Scientist: The target is Sporulation initiation factor Spo0A C-terminal domain-containing protein.

Target sequence: MIVSELSTQVNDLLRPMGITRNLSAYSILCQCLELVCEQEDRLQAVEKDIYTPIADRRRCEPKAIQSAVRRAAKGAWLTNPEYVQQLAGYPLTGAPSAVQFIEMLYNALVRAA

Starting minibinder: SPNLTPEERQDEREDRAVEEHAEAIRQFYARARELKAAGKLTPEVEREADRILDREGPFKALAYLRAQ

All structures and binding effects here are computed predictions, not laboratory measurements.

In binder helix 1, Val18 rests against target Arg71 and Lys74; in helix 2, Leu53 meets target Thr20. Is p.Val18Trp with p.Leu53Glu expected to enhance or reduce affinity?

Colleague: Expected to reduce it greatly. No reliable bound arrangement emerges. Tryptophan may be too bulky, or glutamate too polar for leucine's place.

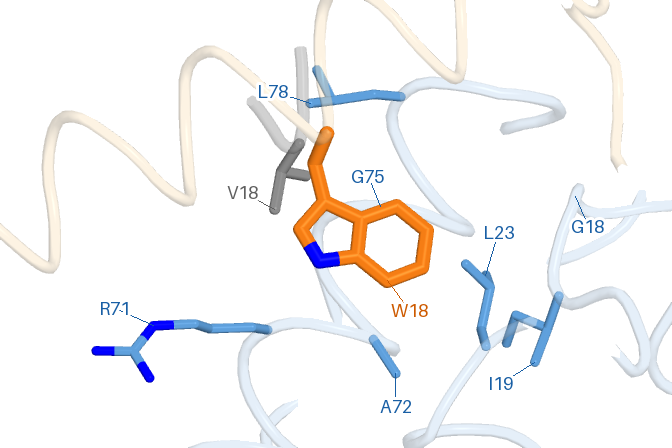
Substitution p.Val18Trp near target Arg71, Gly75 and Leu78, with the old side chain gray, the new one orange and target residues blue. These views use one predicted model apiece and draw its polar contacts as dashes; the text goes by what most predictions agree on, which may be fewer bonds.

Scientist: Next come p.Glu14Asn, replacing a helix 1 salt bridge to target Arg71, and p.Leu53His, beside target Thr20. True or false: predicted binding is weaker than the starting design's.

Colleague: True, much weaker. Both positions keep their partners, but the salt bridge goes, as does binder Tyr29's hydrogen bond to the target Arg15 backbone. These polar replacements may pack less well.

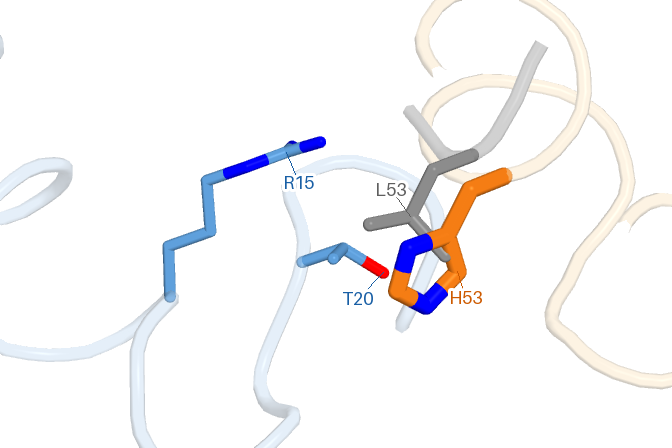
Substitution p.Leu53His with target Arg15 and Thr20.

Scientist: Along helix 1, Asp11, Glu14 and Val18 meet target Arg71, and Ala22 meets target Leu78 and Thr79. Does predicted binding get worse or better with p.Asp11Tyr, p.Glu14Ser, p.Val18Leu and p.Ala22Asp?

Colleague: Much worse, most likely, with no convincing placement. Removing acids near arginine while enlarging small nonpolar residues could disrupt this whole face.

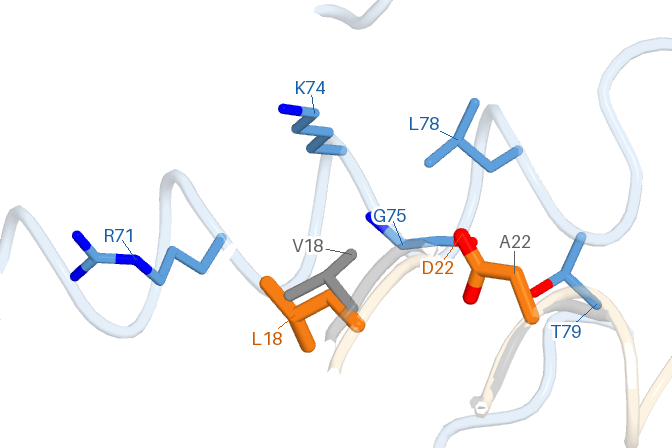
Substitutions p.Val18Leu and p.Ala22Asp, overlaid on the earlier pose, near target Arg71, Lys74, Leu78 and Thr79.

Scientist: In helix 2, Leu53 contacts target Thr20 and Arg55 grazes target Asn22. Is predicted binding preserved with p.Leu53Gln and p.Arg55Asp?

Colleague: No, it's reduced. Gln53 still reaches Thr20, while Asp55 has no steady partner. Binder Glu19 gains a salt bridge to target Lys74, but binder Tyr29 and Asp54 lose hydrogen bonds to the target backbone, suggesting poorer seating.

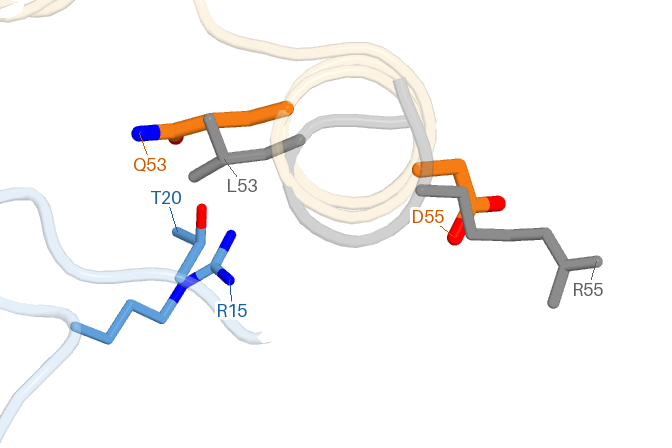
Substitutions p.Leu53Gln and p.Arg55Asp near target Arg15 and Thr20.

Scientist: Helix 1's Asp15 skims target Arg71 and Lys74; helix 2's Asp50 forms a salt bridge and hydrogen bond with target Arg15. In what direction, if any, would p.Asp15Lys with p.Asp50Leu move predicted binding?

Colleague: It stays about level. Lys15 makes no lasting contact, and binder Asp11 and Asp54 lose salt bridges. However, binder Leu50 and Leu53 lie against target Arg15, and binder Tyr29 against target Pro16, so packing may compensate.

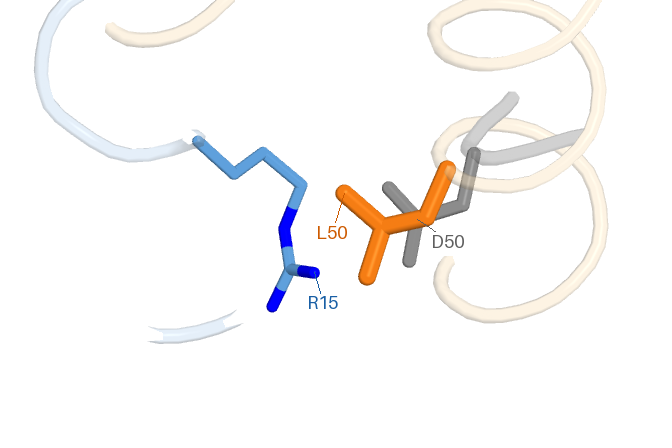
Substitution p.Asp50Leu beside target Arg15.

Scientist: Binder Glu14 pairs with target Arg71, and Tyr29, in helix 1, hydrogen-bonds to the target Arg15 backbone. Is p.Glu14Leu with p.Tyr29Phe expected to enhance or reduce affinity?

Colleague: Expected to enhance it, making this the working design. Leu14 lies against Arg71, and Phe29 against target Pro16. Arginine's hydrocarbon stem and proline's ring both offer nonpolar surface, which may explain the gain, though neither substitution can be credited alone.

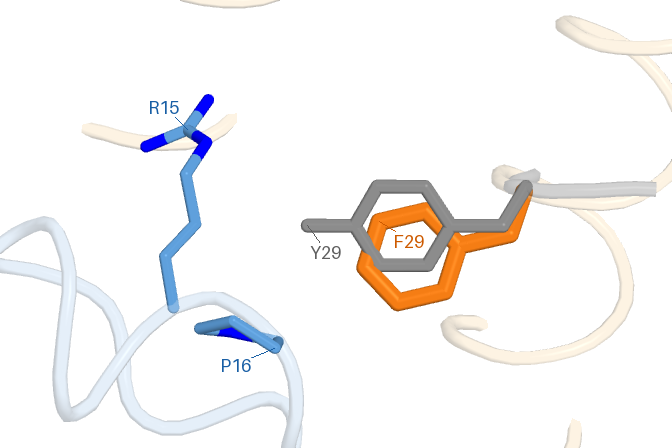
Substitution p.Tyr29Phe with target Arg15 and Pro16.

Scientist: Helix 1's Gln10 has no steady partner. Helix 2's Asp54 forms salt bridges with target Arg15 and Arg21 and a backbone hydrogen bond with target Asn22. True or false: p.Gln10Asp with p.Asp54Arg is predicted to bind less tightly than the working design.

Colleague: True, far less tightly. Asp10 stays uninvolved, Arg54 only brushes Asn22, and binder Phe29 leaves target Pro16. A positive charge placed among arginines is the likely cause.

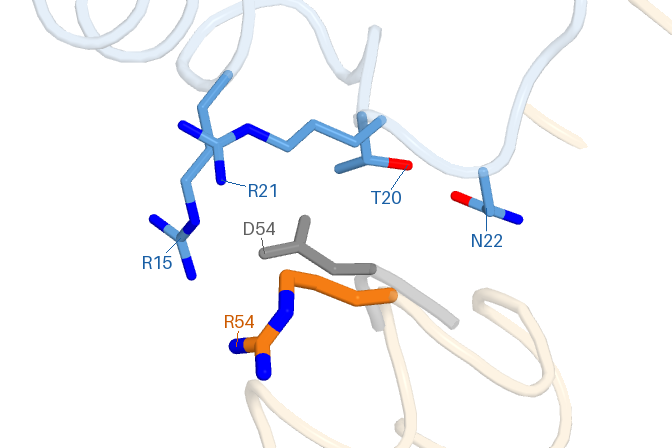
Substitution p.Asp54Arg near target Arg15, Arg21 and Asn22.

Scientist: In the working design, Leu14 leans on target Arg71 and Asp15 forms a salt bridge with it. Do p.Leu14Asp and p.Asp15Arg make predicted binding worse or better?

Colleague: Much worse, most likely. Asp14 hardly reaches Arg71, the new arginine finds no partner, and binder Asp11 loses its salt bridge. Position 14 seems to need nonpolar reach more than negative charge.

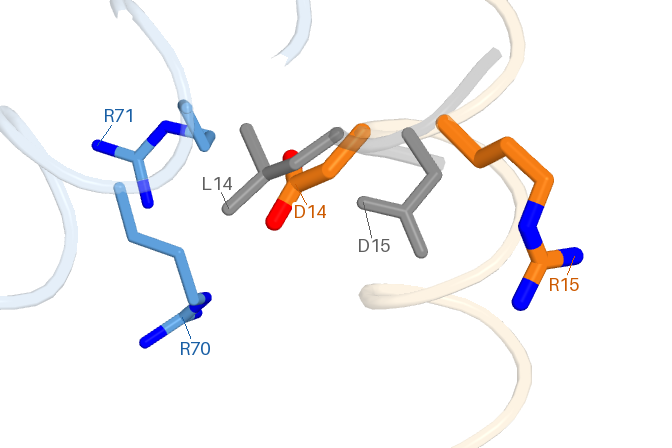
Substitutions p.Leu14Asp and p.Asp15Arg near target Arg70 and Arg71.

Scientist: Binder Asp15 and Val18 meet target Arg71, helix 1's His21 touches target Leu23, and loop residue Lys40 has no stable contact. Is predicted binding preserved with p.Asp15Glu, p.Val18Arg, p.His21Ile and p.Lys40Arg?

Colleague: No, it's sharply reduced, and the binder's placement becomes uncertain. Arginine at 18 could crowd and repel target Arg71 and Lys74.

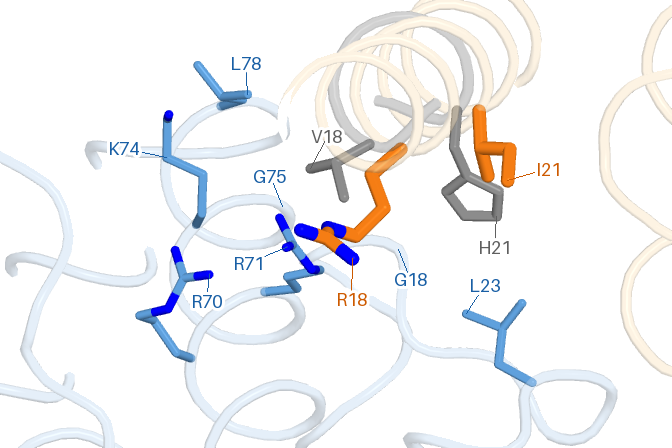
Substitutions p.Val18Arg and p.His21Ile, overlaid on the earlier pose, near target Leu23, Arg71 and Lys74.

Scientist: Binder Asp15, Asp50 and Asp54 pair with target arginines, and Leu53 touches target Thr20. Which way, if any, would p.Asp15Ala, p.Asp50Glu, p.Leu53Val and p.Asp54Asn move predicted binding?

Colleague: Steeply downward, without a trustworthy complex. Asparagine keeps aspartate's approximate shape but lacks its charge, which may matter at 54, though the other changes could contribute.

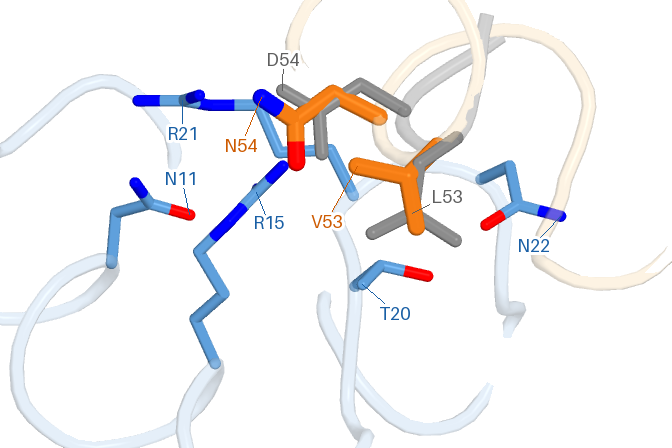
Substitutions p.Asp54Asn and p.Leu53Val, overlaid on the earlier pose, near target Arg15, Thr20 and Arg21.

Scientist: In helix 1, Glu19 and Ala22 touch target Leu78, and Ile25 touches target Gly18 and Thr79. Helix 2's Glu56 grazes target Asn22. Are p.Glu19Ile, p.Ala22Arg, p.Ile25Met and p.Glu56Lys together expected to enhance or reduce affinity?

Colleague: Expected to reduce it greatly. No dependable binding mode appears. Alanine's place may be too cramped for arginine.

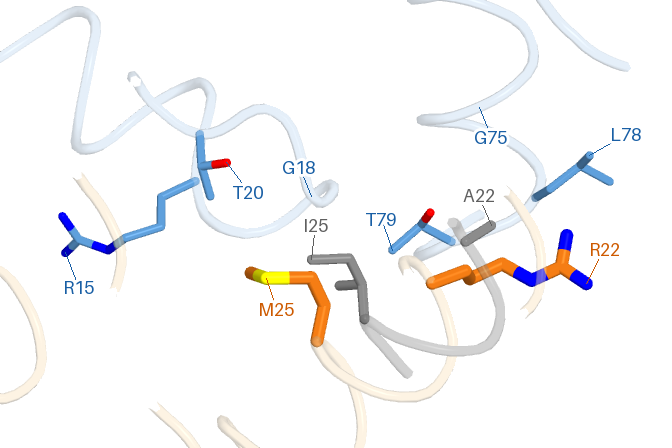
Substitutions p.Ala22Arg and p.Ile25Met near target Gly18, Leu78 and Thr79.

Scientist: Helix 1's Arg26 hydrogen-bonds to the target Leu78 backbone and rests on target Thr79. Binder His21, Asp54 and Glu56 meet the target's Arg21 to Leu23 stretch. True or false: p.His21Phe, p.Arg26Ser, p.Asp54Glu and p.Glu56Asp weaken predicted binding.

Colleague: True, by a lot. Phe21 keeps target Leu23, but Ser26 loses the hydrogen bond and Asp56 disengages. Glu54 pairs with target Arg15 yet abandons target Arg21, so length may matter alongside charge.

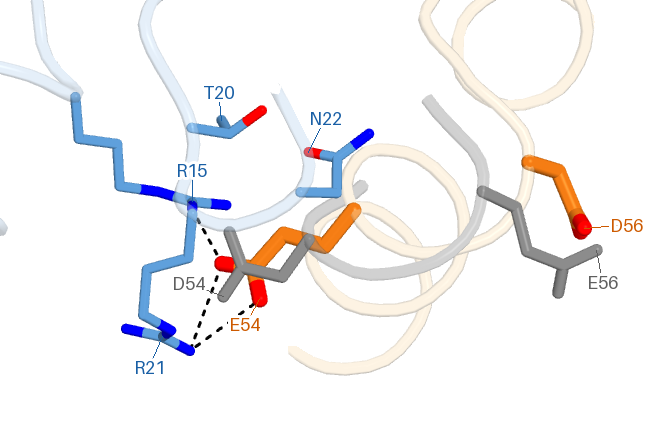
Substitutions p.Asp54Glu and p.Glu56Asp near target Arg15, Arg21 and Asn22.

Scientist: Take p.Arg26Lys, beside target Leu78 and Thr79, and p.Leu53Tyr, beside target Thr20. Is predicted binding worse or better?

Colleague: Most likely neither. Lys26 keeps the backbone hydrogen bond, and Tyr53 spans target Arg15 and Thr20, while binder His21, Phe29 and Asp50 lose packing. Gains and losses plausibly cancel, and the working design stands.

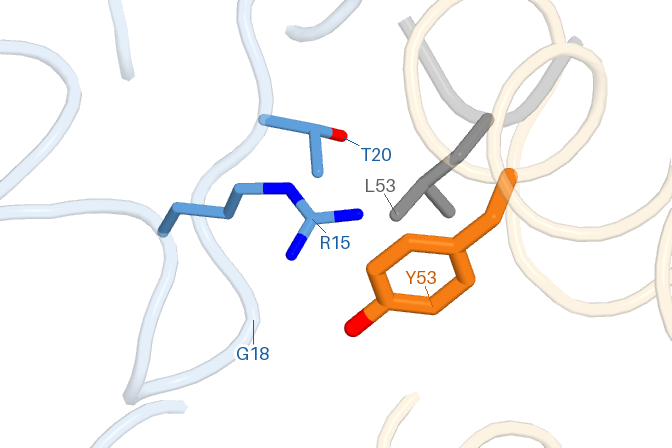
Substitution p.Leu53Tyr with target Arg15, Gly18 and Thr20.

Scientist: Binder Glu19, Asp50, Leu53 and Arg55 touch target Leu78, Arg15, Thr20 and, lightly, Asn22, respectively. Is predicted binding preserved with p.Glu19Arg, p.Asp50Arg, p.Leu53Lys and p.Arg55Tyr?

Colleague: No, it's heavily reduced, with no credible docking. The added positive charges probably clash with this arginine-rich surface.

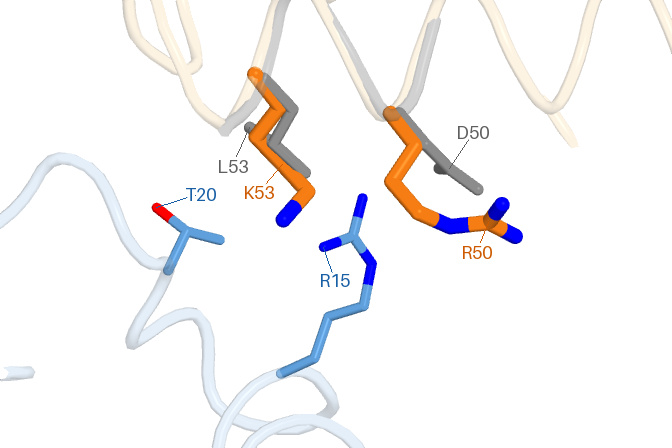
Substitutions p.Leu53Lys and p.Asp50Arg, overlaid on the earlier pose, near target Arg15 and Thr20.

Scientist: Binder Arg26 holds target Leu78, Asp50 and Asp54 pair with target Arg15, and Glu56 skims target Asn22. Where would p.Arg26Leu, p.Asp50Glu, p.Asp54Thr and p.Glu56Ser move predicted binding?

Colleague: Far downward, leaving the complex uncertain. Leucine's side chain cannot donate a hydrogen bond and threonine cannot form salt bridges; either loss could matter.

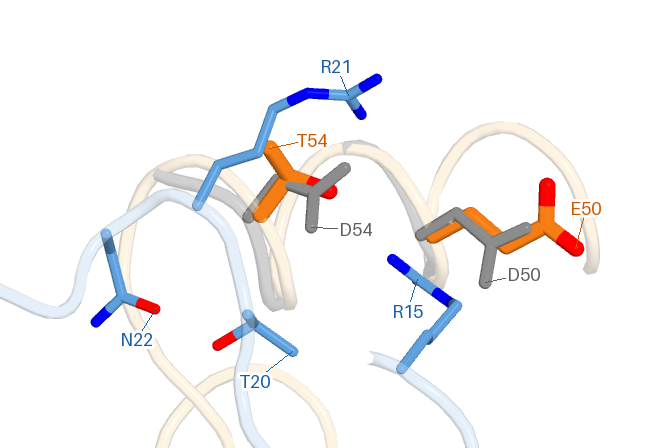
Substitutions p.Asp54Thr and p.Asp50Glu, overlaid on the earlier pose, near target Arg15, Arg21 and Asn22.

Scientist: Binder Asp11 pairs with target Arg71, while Arg55 just reaches target Asn22. Is p.Asp11Leu with p.Arg55Trp expected to enhance or reduce affinity?

Colleague: Expected to reduce it. Trp55 settles against target Arg21 and binder Asp54 gains hydrogen bonds, but Leu11 has no partner, and binder Asp50 loses target Arg15. The lost charge pairing may outweigh the gains.

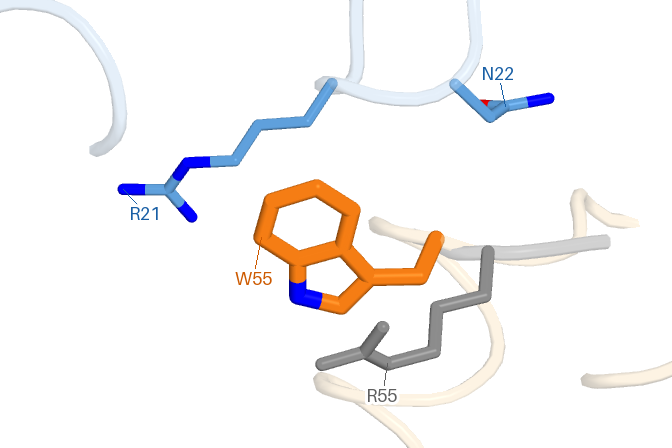
Substitution p.Arg55Trp with target Arg21 and Asn22.

Scientist: Binder Asp11 and Asp15 pair with target Arg71, Ile25 touches target Gly18 and Thr79, and Asp50 pairs with target Arg15. True or false: p.Asp11Glu, p.Asp15Glu, p.Ile25Val and p.Asp50Leu weaken predicted binding.

Colleague: False; it's predicted to be tighter, and this becomes the working design. The glutamates and Leu50 touch the target only lightly, while Val25 keeps isoleucine's partners. Binder His21 shifts to target Gly18, and binder Leu53 gains target Arg15 and a backbone hydrogen bond to target Thr20. Smaller valine might allow closer seating, but the contacts don't single out a cause.

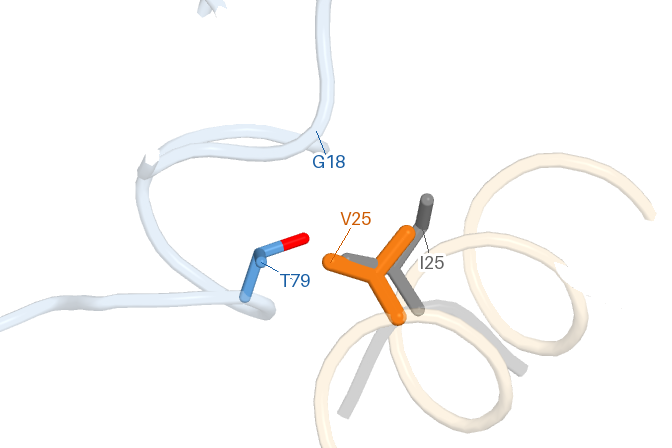
Substitution p.Ile25Val with target Gly18 and Thr79.

Scientist: Binder Val18 lies against target Arg71 and Lys74, Asp54 grips target Arg21, and Arg55 and Glu56 brush target Asn22. Do p.Val18Asp, p.Asp54Gln, p.Arg55Thr and p.Glu56His make predicted binding worse or better?

Colleague: Much worse, most likely, with no well-defined complex. Even beside positive residues, position 18 may need nonpolar packing, and glutamine removes the charge at 54.

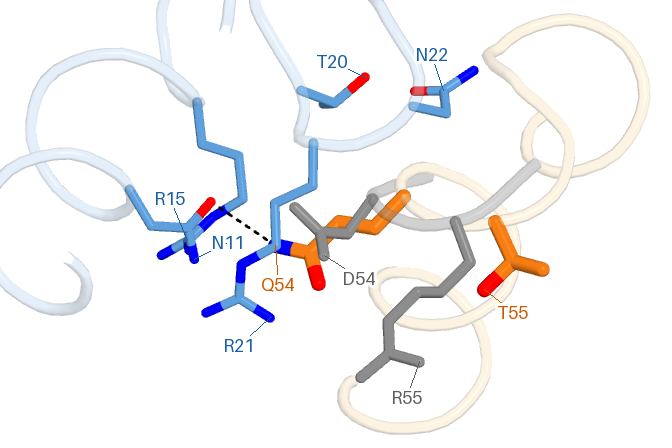
Substitutions p.Asp54Gln and p.Arg55Thr near target Arg15, Arg21 and Asn22.

Scientist: Which design comes out best overall?

Colleague: The one carrying p.Asp11Glu, p.Glu14Leu, p.Asp15Glu, p.Ile25Val, p.Tyr29Phe and p.Asp50Leu. It has a confidently modelled interface and is predicted to bind far better than the start.

Final sequence: SPNLTPEERQEERLERAVEEHAEAVRQFFARARELKAAGKLTPEVEREALRILDREGPFKALAYLRAQ

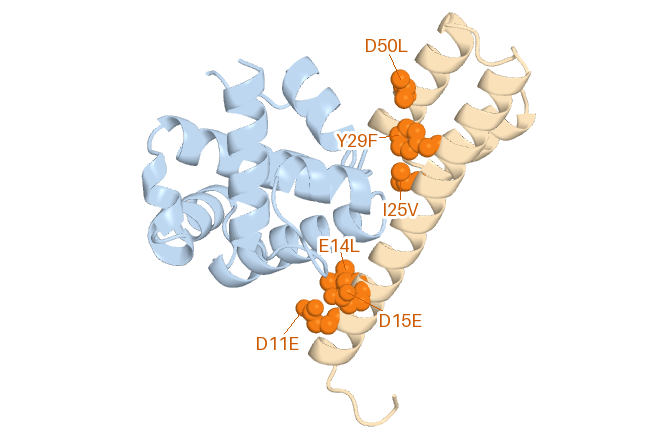
The final complex, with the target pale blue, the binder pale orange and side chains differing from the start as orange spheres.

Scientist: What does this target want from a binder?

Colleague: The predictions favor a largely nonpolar face on helix 1: Leu14 against target Arg71, compact Val18 against target Arg71 and Lys74, small Ala22 against target Leu78 and Thr79, Val25 against target Gly18 and Thr79, and Phe29 against target Pro16. Binder His21 also covers target Gly18, and a long donor at 26, arginine or perhaps lysine, reaches the target Leu78 backbone.

On helix 2, they favor leucine, or possibly tyrosine, at 53, against target Arg15 and Thr20, and aspartate at 54, holding target Arg21 by charge and hydrogen bonds. Position 50 can do without its acid.

They disfavor replacing binder Val18 or Asp54, enlarging Ala22, putting small polar residues at 14, and adding positive charge at 50, 53 or 54. Because the substitutions all come in groups, each preference remains an inference.